Q: Which surface of the target does this nanobody cover? The target is a DUF1905 domain-containing protein from the Parcubacteria group.

Target sequence: MKVKNLSFKAKVWLWPGESASWHFTSVPKEESVKLREKYKGLHRGWNSIKVQAKVGKTVWETSIFFDSKSAQYMLPLKASVRKAEGIFHGDPIQVKLKIL

Starting binder: EVQLVESGGGLVQPGGSLTLSCAASGFTVRGNMLAWYRQAPGKKRELVAGIYTDGDTEYMDSVKGRFTISRDNAKNSVYLQMNSLRAEDTAVYYCAALYLGDIIRLYWGQGTLVTVSS

A: It covers a largely hydrophobic patch formed by the target's Trp15, Trp22, Phe24, Phe65, Met74 and Pro76, along with nearby loops and the positively charged Lys78 and Arg82. Numbering is sequential along each chain, with no antibody scheme. The structures and binding effects are computed rather than measured, so they may be mistaken.

Q: The first round changes binder aspartate 54 to tryptophan, in CDR2. The aspartate forms a salt bridge with target Lys78. Any binding benefit?

A: None. It's a predicted liability, so the parent sequence, meaning the best design so far, stays. Trp54 lies against target Thr62, Phe65 and Pro76, but this apparently cannot make up for the lost charge pair.

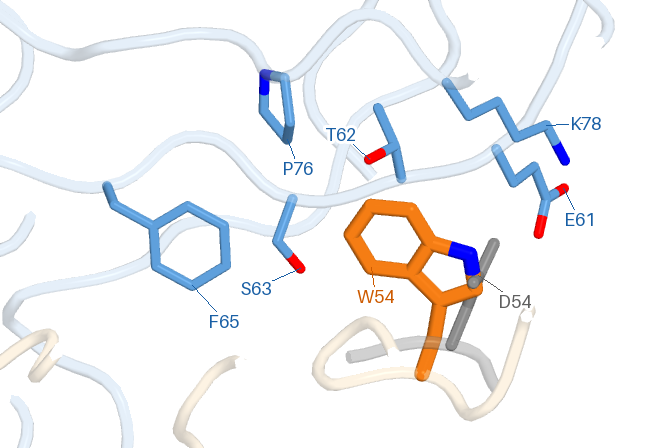
Aspartate 54 to tryptophan, with the old side chain gray, the new one orange, and target residues including Thr62, Phe65, Pro76 and Lys78 blue. Here and below, any dashes link polar atoms that lie close in one sampled model; some don't hold up in repeat predictions, and the text doesn't count them.

Q: In CDR3, Leu100 rests against target Phe65. What does leucine 100 to phenylalanine do to affinity?

A: It raises predicted affinity and joins the parent sequence. Phe100 keeps the Phe65 contact and also reaches target Phe24, so the larger ring probably suits this aromatic patch. Nearby, binder Ile104 gains a backbone hydrogen bond to target Asp67, while binder Gly101 loses its bond to target Asn47.

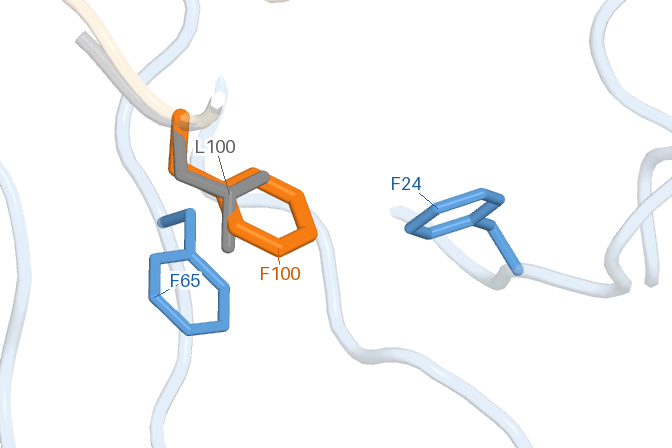
Leucine 100 to phenylalanine, with target Phe24 and Phe65.

Q: Leu34 in CDR1 only grazes target Trp22. Does leucine 34 to phenylalanine bring stronger binding than the parent sequence has?

A: No, predicted binding is about equal, and the edit is dropped. Phe34 is just as marginal to Trp22, so the extra bulk seems to add nothing to the interface.

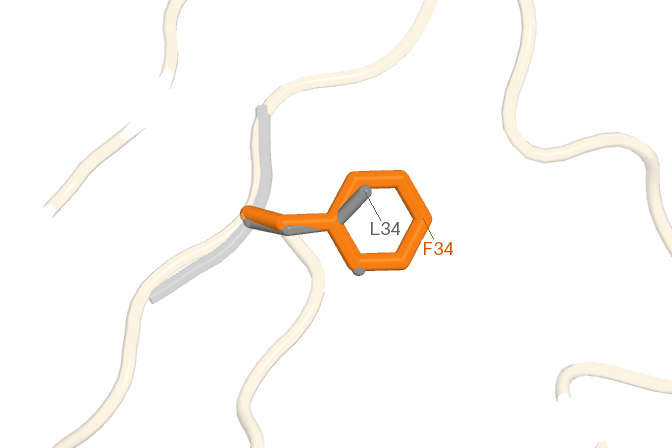
Leucine 34 to phenylalanine, with no target residue close enough to draw.

Q: Asp102 in CDR3 hydrogen-bonds through its backbone to target Ser68. Explain briefly how aspartate 102 to glycine changes binding.

A: It leaves modelled binding about as is, and is not kept. Glycine makes the same backbone bonds, which may be why the side chain is dispensable here.

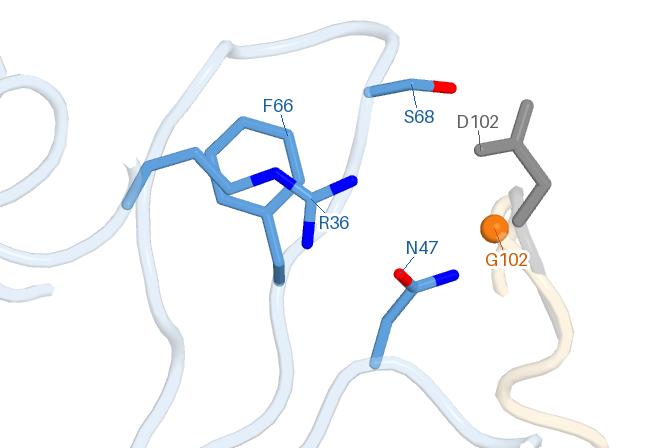
Aspartate 102 to glycine, with target Arg36, Asn47, Phe66 and Ser68.

Q: Binder Gly101 brushes target Asn47 and Phe66. I'm worried glycine 101 to serine might wreck binding. Should I be?

A: No, it seems to leave predicted binding alone. The Ser101 backbone bonds to Asn47, and binder Phe27 and Tyr99 meet target Trp46, while binder Ile104 trades target Asp67 for Phe24. Gains and losses may cancel, and Gly101 stays.

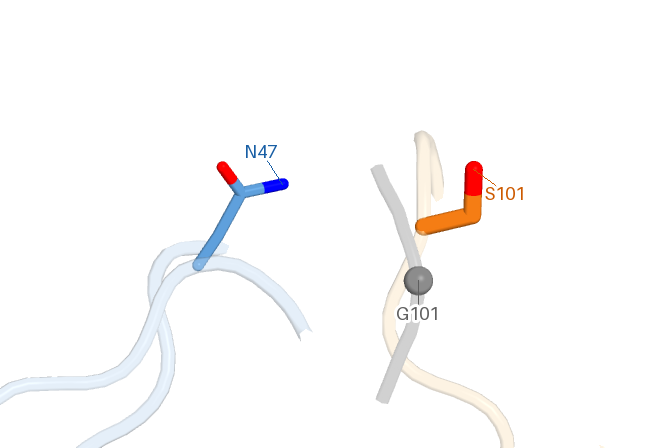
Glycine 101 to serine, with target Asn47.

Q: This round pairs phenylalanine 27 to asparagine with threonine 28 to alanine. Neither CDR1 residue touches the target consistently. Any binding benefit?

A: No benefit and no harm are predicted. The replacements make no lasting contact either, which fits that result. Neither is kept.

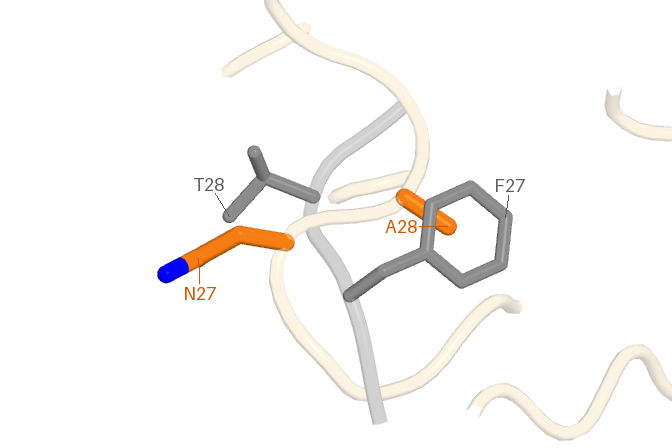
Phenylalanine 27 to asparagine and threonine 28 to alanine, with no target residue near enough to show.

Q: Tyr107 in CDR3 also has no stable contact with the target. What does tyrosine 107 to valine do to affinity?

A: It raises computed affinity, and Val107 enters the parent sequence. The contacts don't explain why: valine also stays off the target, while binder Tyr37 and Leu106 lose their packing against target Ala20 and Trp15, respectively. An effect on the shape of CDR3 is possible.

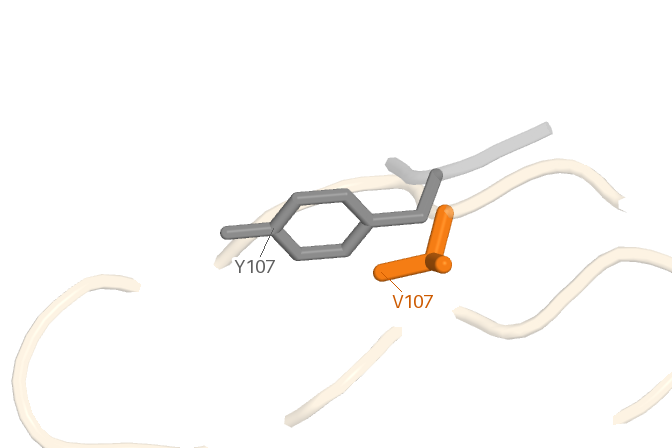
Tyrosine 107 to valine, with no target residue within drawing range.

Q: Binder Asp102 now hydrogen-bonds to target Asn47. Does aspartate 102 to tryptophan make binding stronger?

A: No, predicted binding weakens greatly, and the edit is discarded. Trp102 leaves Asn47 to lie against target Ser68 and hydrogen-bond with it. Since glycine is tolerated in an earlier parent sequence, bulk is a likelier problem than lost charge.

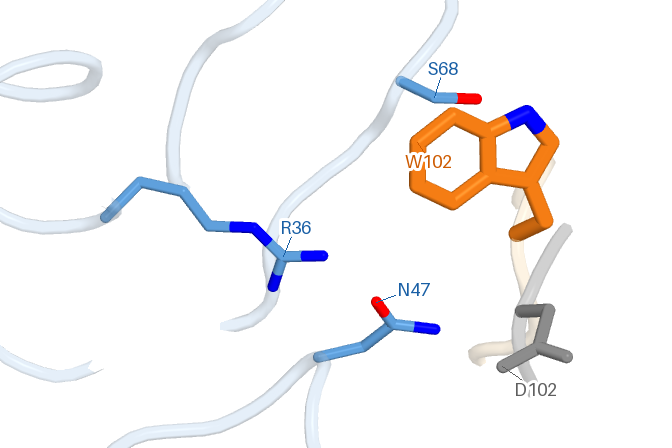
Aspartate 102 to tryptophan, with target Arg36, Asn47 and Ser68.

Q: Binder Phe27 still lacks a regular target partner. How does phenylalanine 27 to asparagine alone change binding?

A: It erodes predicted binding severely, so Phe27 stays. The binder shifts its pose, with Asn27 just skimming target Trp46. The earlier, neutral version includes Ala28 and precedes Val107, so the effect probably depends on the surrounding sequence.

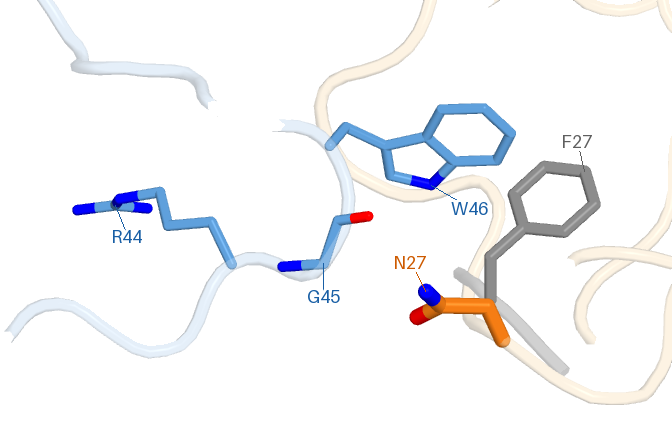
Phenylalanine 27 to asparagine, with the old binder laid onto the new pose beside target Arg44, Gly45 and Trp46.

Q: Binder Leu34 remains at the fringe of target Trp22. Should I worry about leucine 34 to isoleucine?

A: Yes, binding is predicted to worsen, and leucine is retained. Ile34 makes the same faint contact, so the interface offers little explanation. This position usually faces the nanobody's core, where branching close to the backbone might fit less well than leucine or phenylalanine.

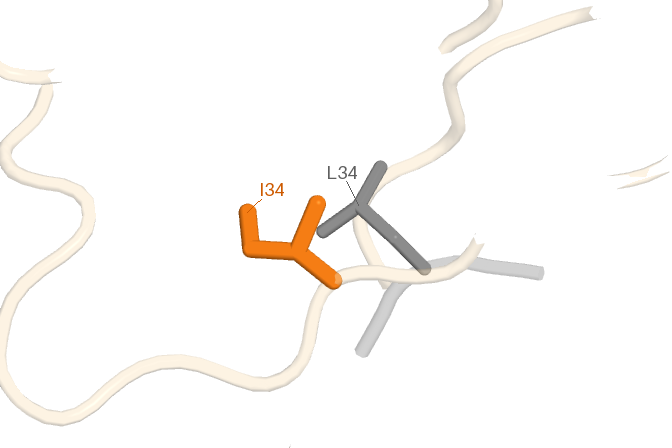
Leucine 34 to isoleucine, with no target residue close enough to appear.

Q: Next come aspartate 102 to serine and arginine 105 to glutamate, both in CDR3. Asp102 bonds to target Asn47, while Arg105 has no consistent partner. Any binding benefit?

A: None. The pair is a large predicted liability and is dropped. The Ser102 backbone bonds to target Ser68, and Glu105 grazes target Trp15. The charge reversal is a plausible cause, but this round cannot separate the edits.

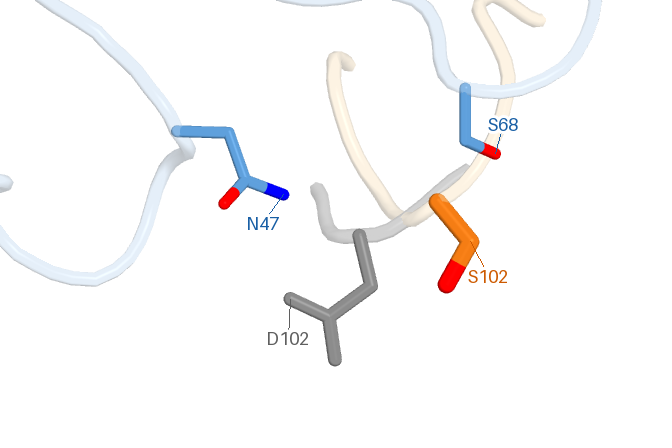
Aspartate 102 to serine, with target Asn47 and Ser68.

Q: Binder Glu58 sits against target Ala79, and binder Leu106 against target Ser19. What do glutamate 58 to glutamine and leucine 106 to serine together do to affinity?

A: They raise it in the prediction, and both join the parent sequence. Gln58 stays against Ala79, Ser106 hydrogen-bonds to target Trp15, and binder Tyr37 gains a hydrogen bond to target Ser21. These polar contacts may help, though this round credits neither edit individually.

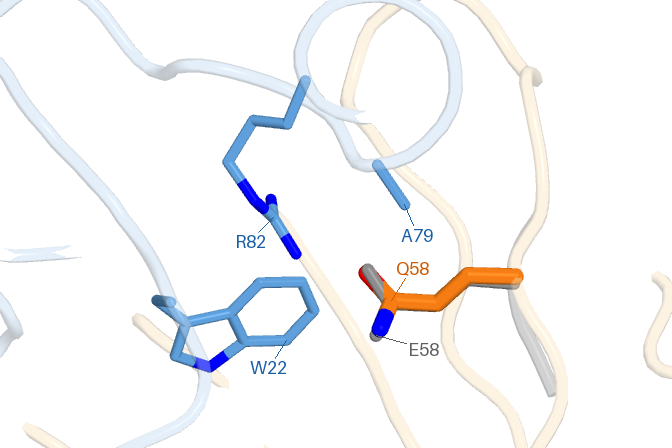
Glutamate 58 to glutamine, with target Trp22, Ala79 and Arg82.

Q: Binder Asp54 still pairs with target Lys78. Does aspartate 54 to tyrosine give stronger binding than the parent sequence?

A: No, modelled binding weakens sharply, and Asp54 stays. Tyr54 rests on target Glu61 and Thr62, and the salt bridge is gone. As with tryptophan, an aromatic contact seems a poor exchange for complementary charge.

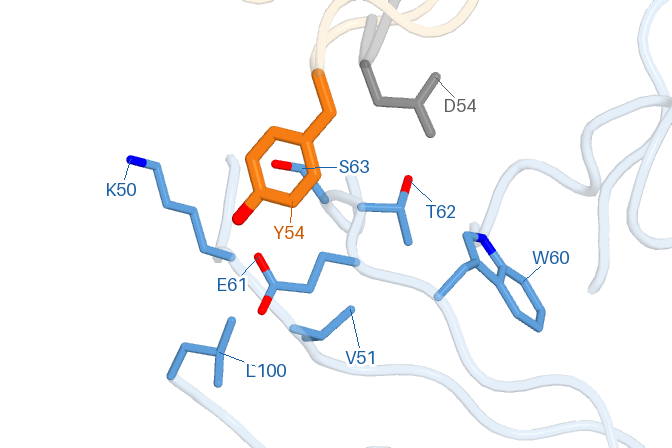
Aspartate 54 to tyrosine, with target residues including Trp60, Glu61, Thr62 and Ser63.

Q: Binder Gln58 touches target Ala79. Briefly, how does reverting glutamine 58 to glutamate change binding?

A: It erodes predicted binding, so glutamine remains. Glu58 still touches Ala79, but binder Tyr37 and Leu47 lose hold of target Ser21. Because Ser106 is unchanged, this suggests that the neutral amide at position 58 contributes in its own right, perhaps through how the binder sits.

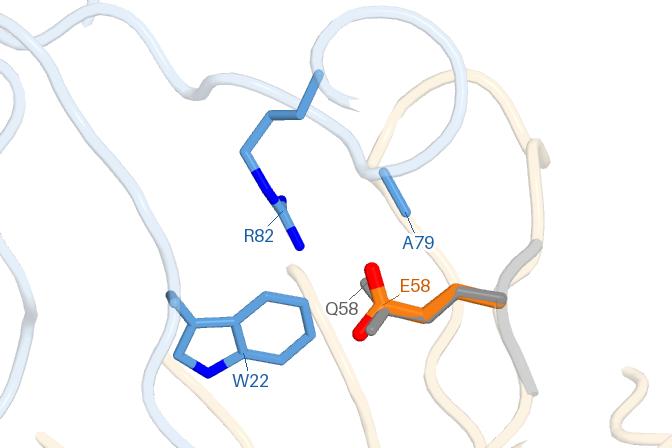
Glutamine 58 to glutamate, with target Trp22, Ala79 and Arg82.

Q: Asp56 in CDR2 lies along target Lys78, forms a salt bridge with it, and hydrogen-bonds to target Ser80. Could aspartate 56 to methionine wreck binding?

A: Yes, binding is expected to be far worse, and the edit is rejected. Met56 still touches Lys78 but offers neither the salt bridge nor the hydrogen bond. Nonpolar contact alone appears insufficient here.

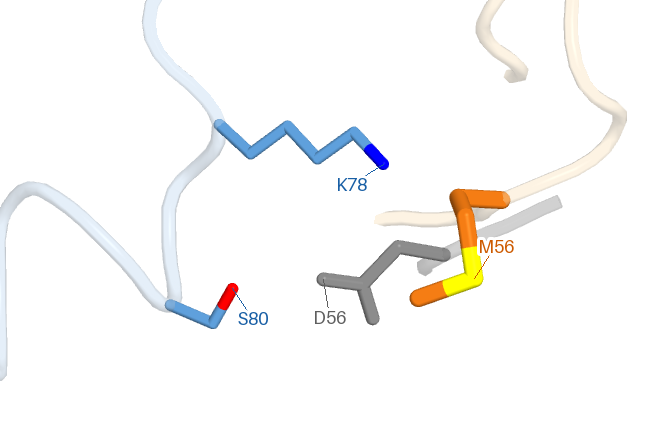
Aspartate 56 to methionine, with target Lys78 and Ser80.

Q: Binder Arg105 now lightly brushes target Trp15. Any binding benefit from arginine 105 to valine?

A: None. It's a major predicted liability, so arginine stays. Val105 has no lasting target contact, and binder Tyr37 and Leu47 lose contacts with the target loop carrying Ser19 and Ser21. Arginine may matter indirectly, which would also fit the round containing Glu105, but its own contacts don't explain so large an effect.

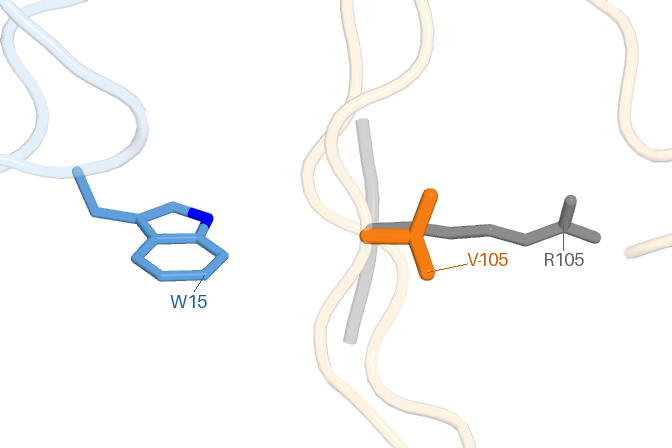
Arginine 105 to valine, with target Trp15.

Q: Met33 in CDR1 nestles against target Trp22, Phe24 and Pro76, while binder Asp54 pairs with target Lys78. What do methionine 33 to valine and aspartate 54 to threonine do to affinity?

A: They reduce predicted affinity greatly, and neither is kept. The binder cannot be placed reliably, so its new contacts are unknown. Shortening a hydrophobic side chain and removing a charge could each hurt, and their shares cannot be told apart.

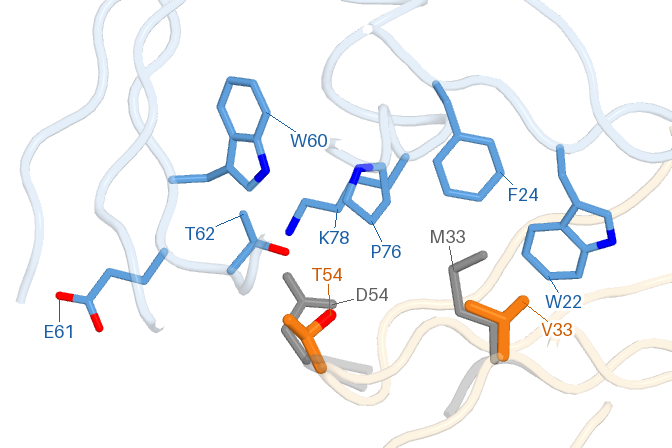
Methionine 33 to valine and aspartate 54 to threonine, with target residues including Trp22, Phe24, Pro76 and Lys78.

Q: Tyr52 in CDR2 lies against target Trp22 and Lys78 and hydrogen-bonds to the backbone of target Ala79. Binder Asp102 now only skims target Asn47 and Ser68. Do tyrosine 52 to phenylalanine and aspartate 102 to alanine strengthen binding?

A: No, computed binding weakens greatly, and the parent sequence stands. Phe52 keeps the ring contacts but loses the hydrogen bond, while Ala102 remains peripheral. Binder contacts with target Ser19 and Ser21 also disappear. The missing hydroxyl is a reasonable suspect, though no round isolates it.

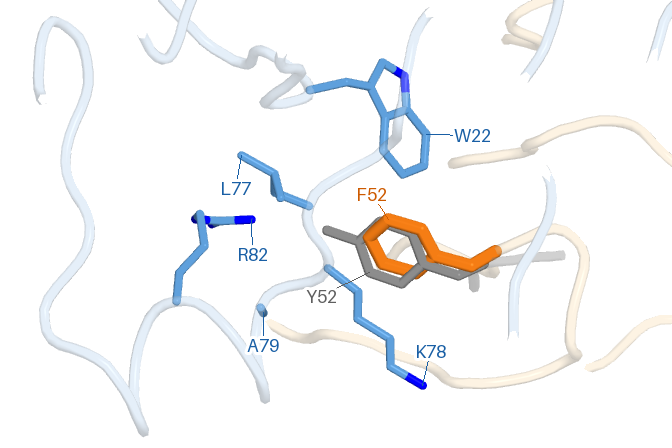
Tyrosine 52 to phenylalanine, with target residues including Trp22, Lys78 and Ala79.

Q: Arg30 in CDR1 makes no sustained contact with the target. In short, how does arginine 30 to methionine change binding?

A: It leaves predicted binding about as is, and is not adopted. Met30 doesn't engage the target either, which probably explains the indifference.

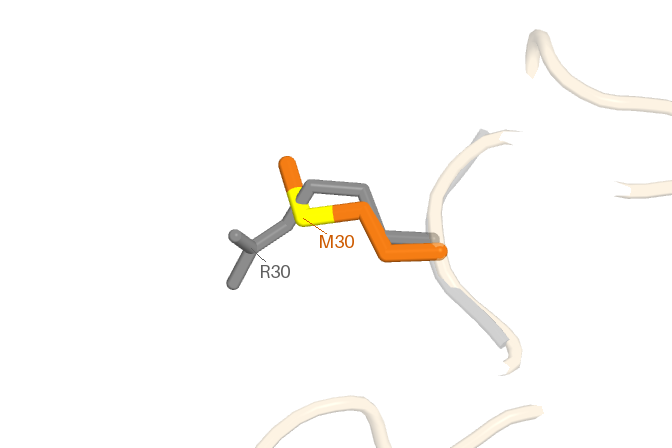
Arginine 30 to methionine, with no target residue near enough to draw.

Q: Which design comes out best overall?

A: The one carrying leucine 100 to phenylalanine, tyrosine 107 to valine, glutamate 58 to glutamine and leucine 106 to serine. It is predicted to bind far better than the start, with a confidently modelled interface.

Final binder: EVQLVESGGGLVQPGGSLTLSCAASGFTVRGNMLAWYRQAPGKKRELVAGIYTDGDTQYMDSVKGRFTISRDNAKNSVYLQMNSLRAEDTAVYYCAALYFGDIIRSVWGQGTLVTVSS

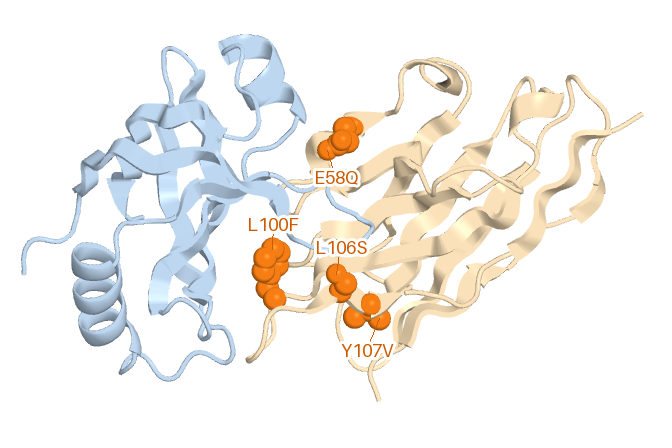
The whole final complex, with the target pale blue, the binder pale orange and side chains that differ from the start as orange spheres.

Q: What does this target want from a binder?

A: The predictions favor a hydrophobic center with specific polar contacts around it. Binder Met33, Leu98, Phe100 and Ile104 cover the patch around target Trp15, Trp22, Phe24 and Phe65, with phenylalanine preferred over leucine at position 100. In CDR2, they favor short acidic side chains at 54 and 56 facing target Lys78, neutral glutamine at 58, and probably tyrosine at 52 for both its ring and its hydroxyl. In CDR3, they favor valine at 107 for unclear reasons, and accommodate a small polar serine at 106, whose separate contribution is unknown.

They disfavor trading the CDR2 salt bridges for hydrophobic contact, or placing bulky tryptophan at binder position 102. They also argue for care with binder Phe27, Leu34 and Arg105, where an edit can lower predicted affinity even though the residue has little or no contact with the target.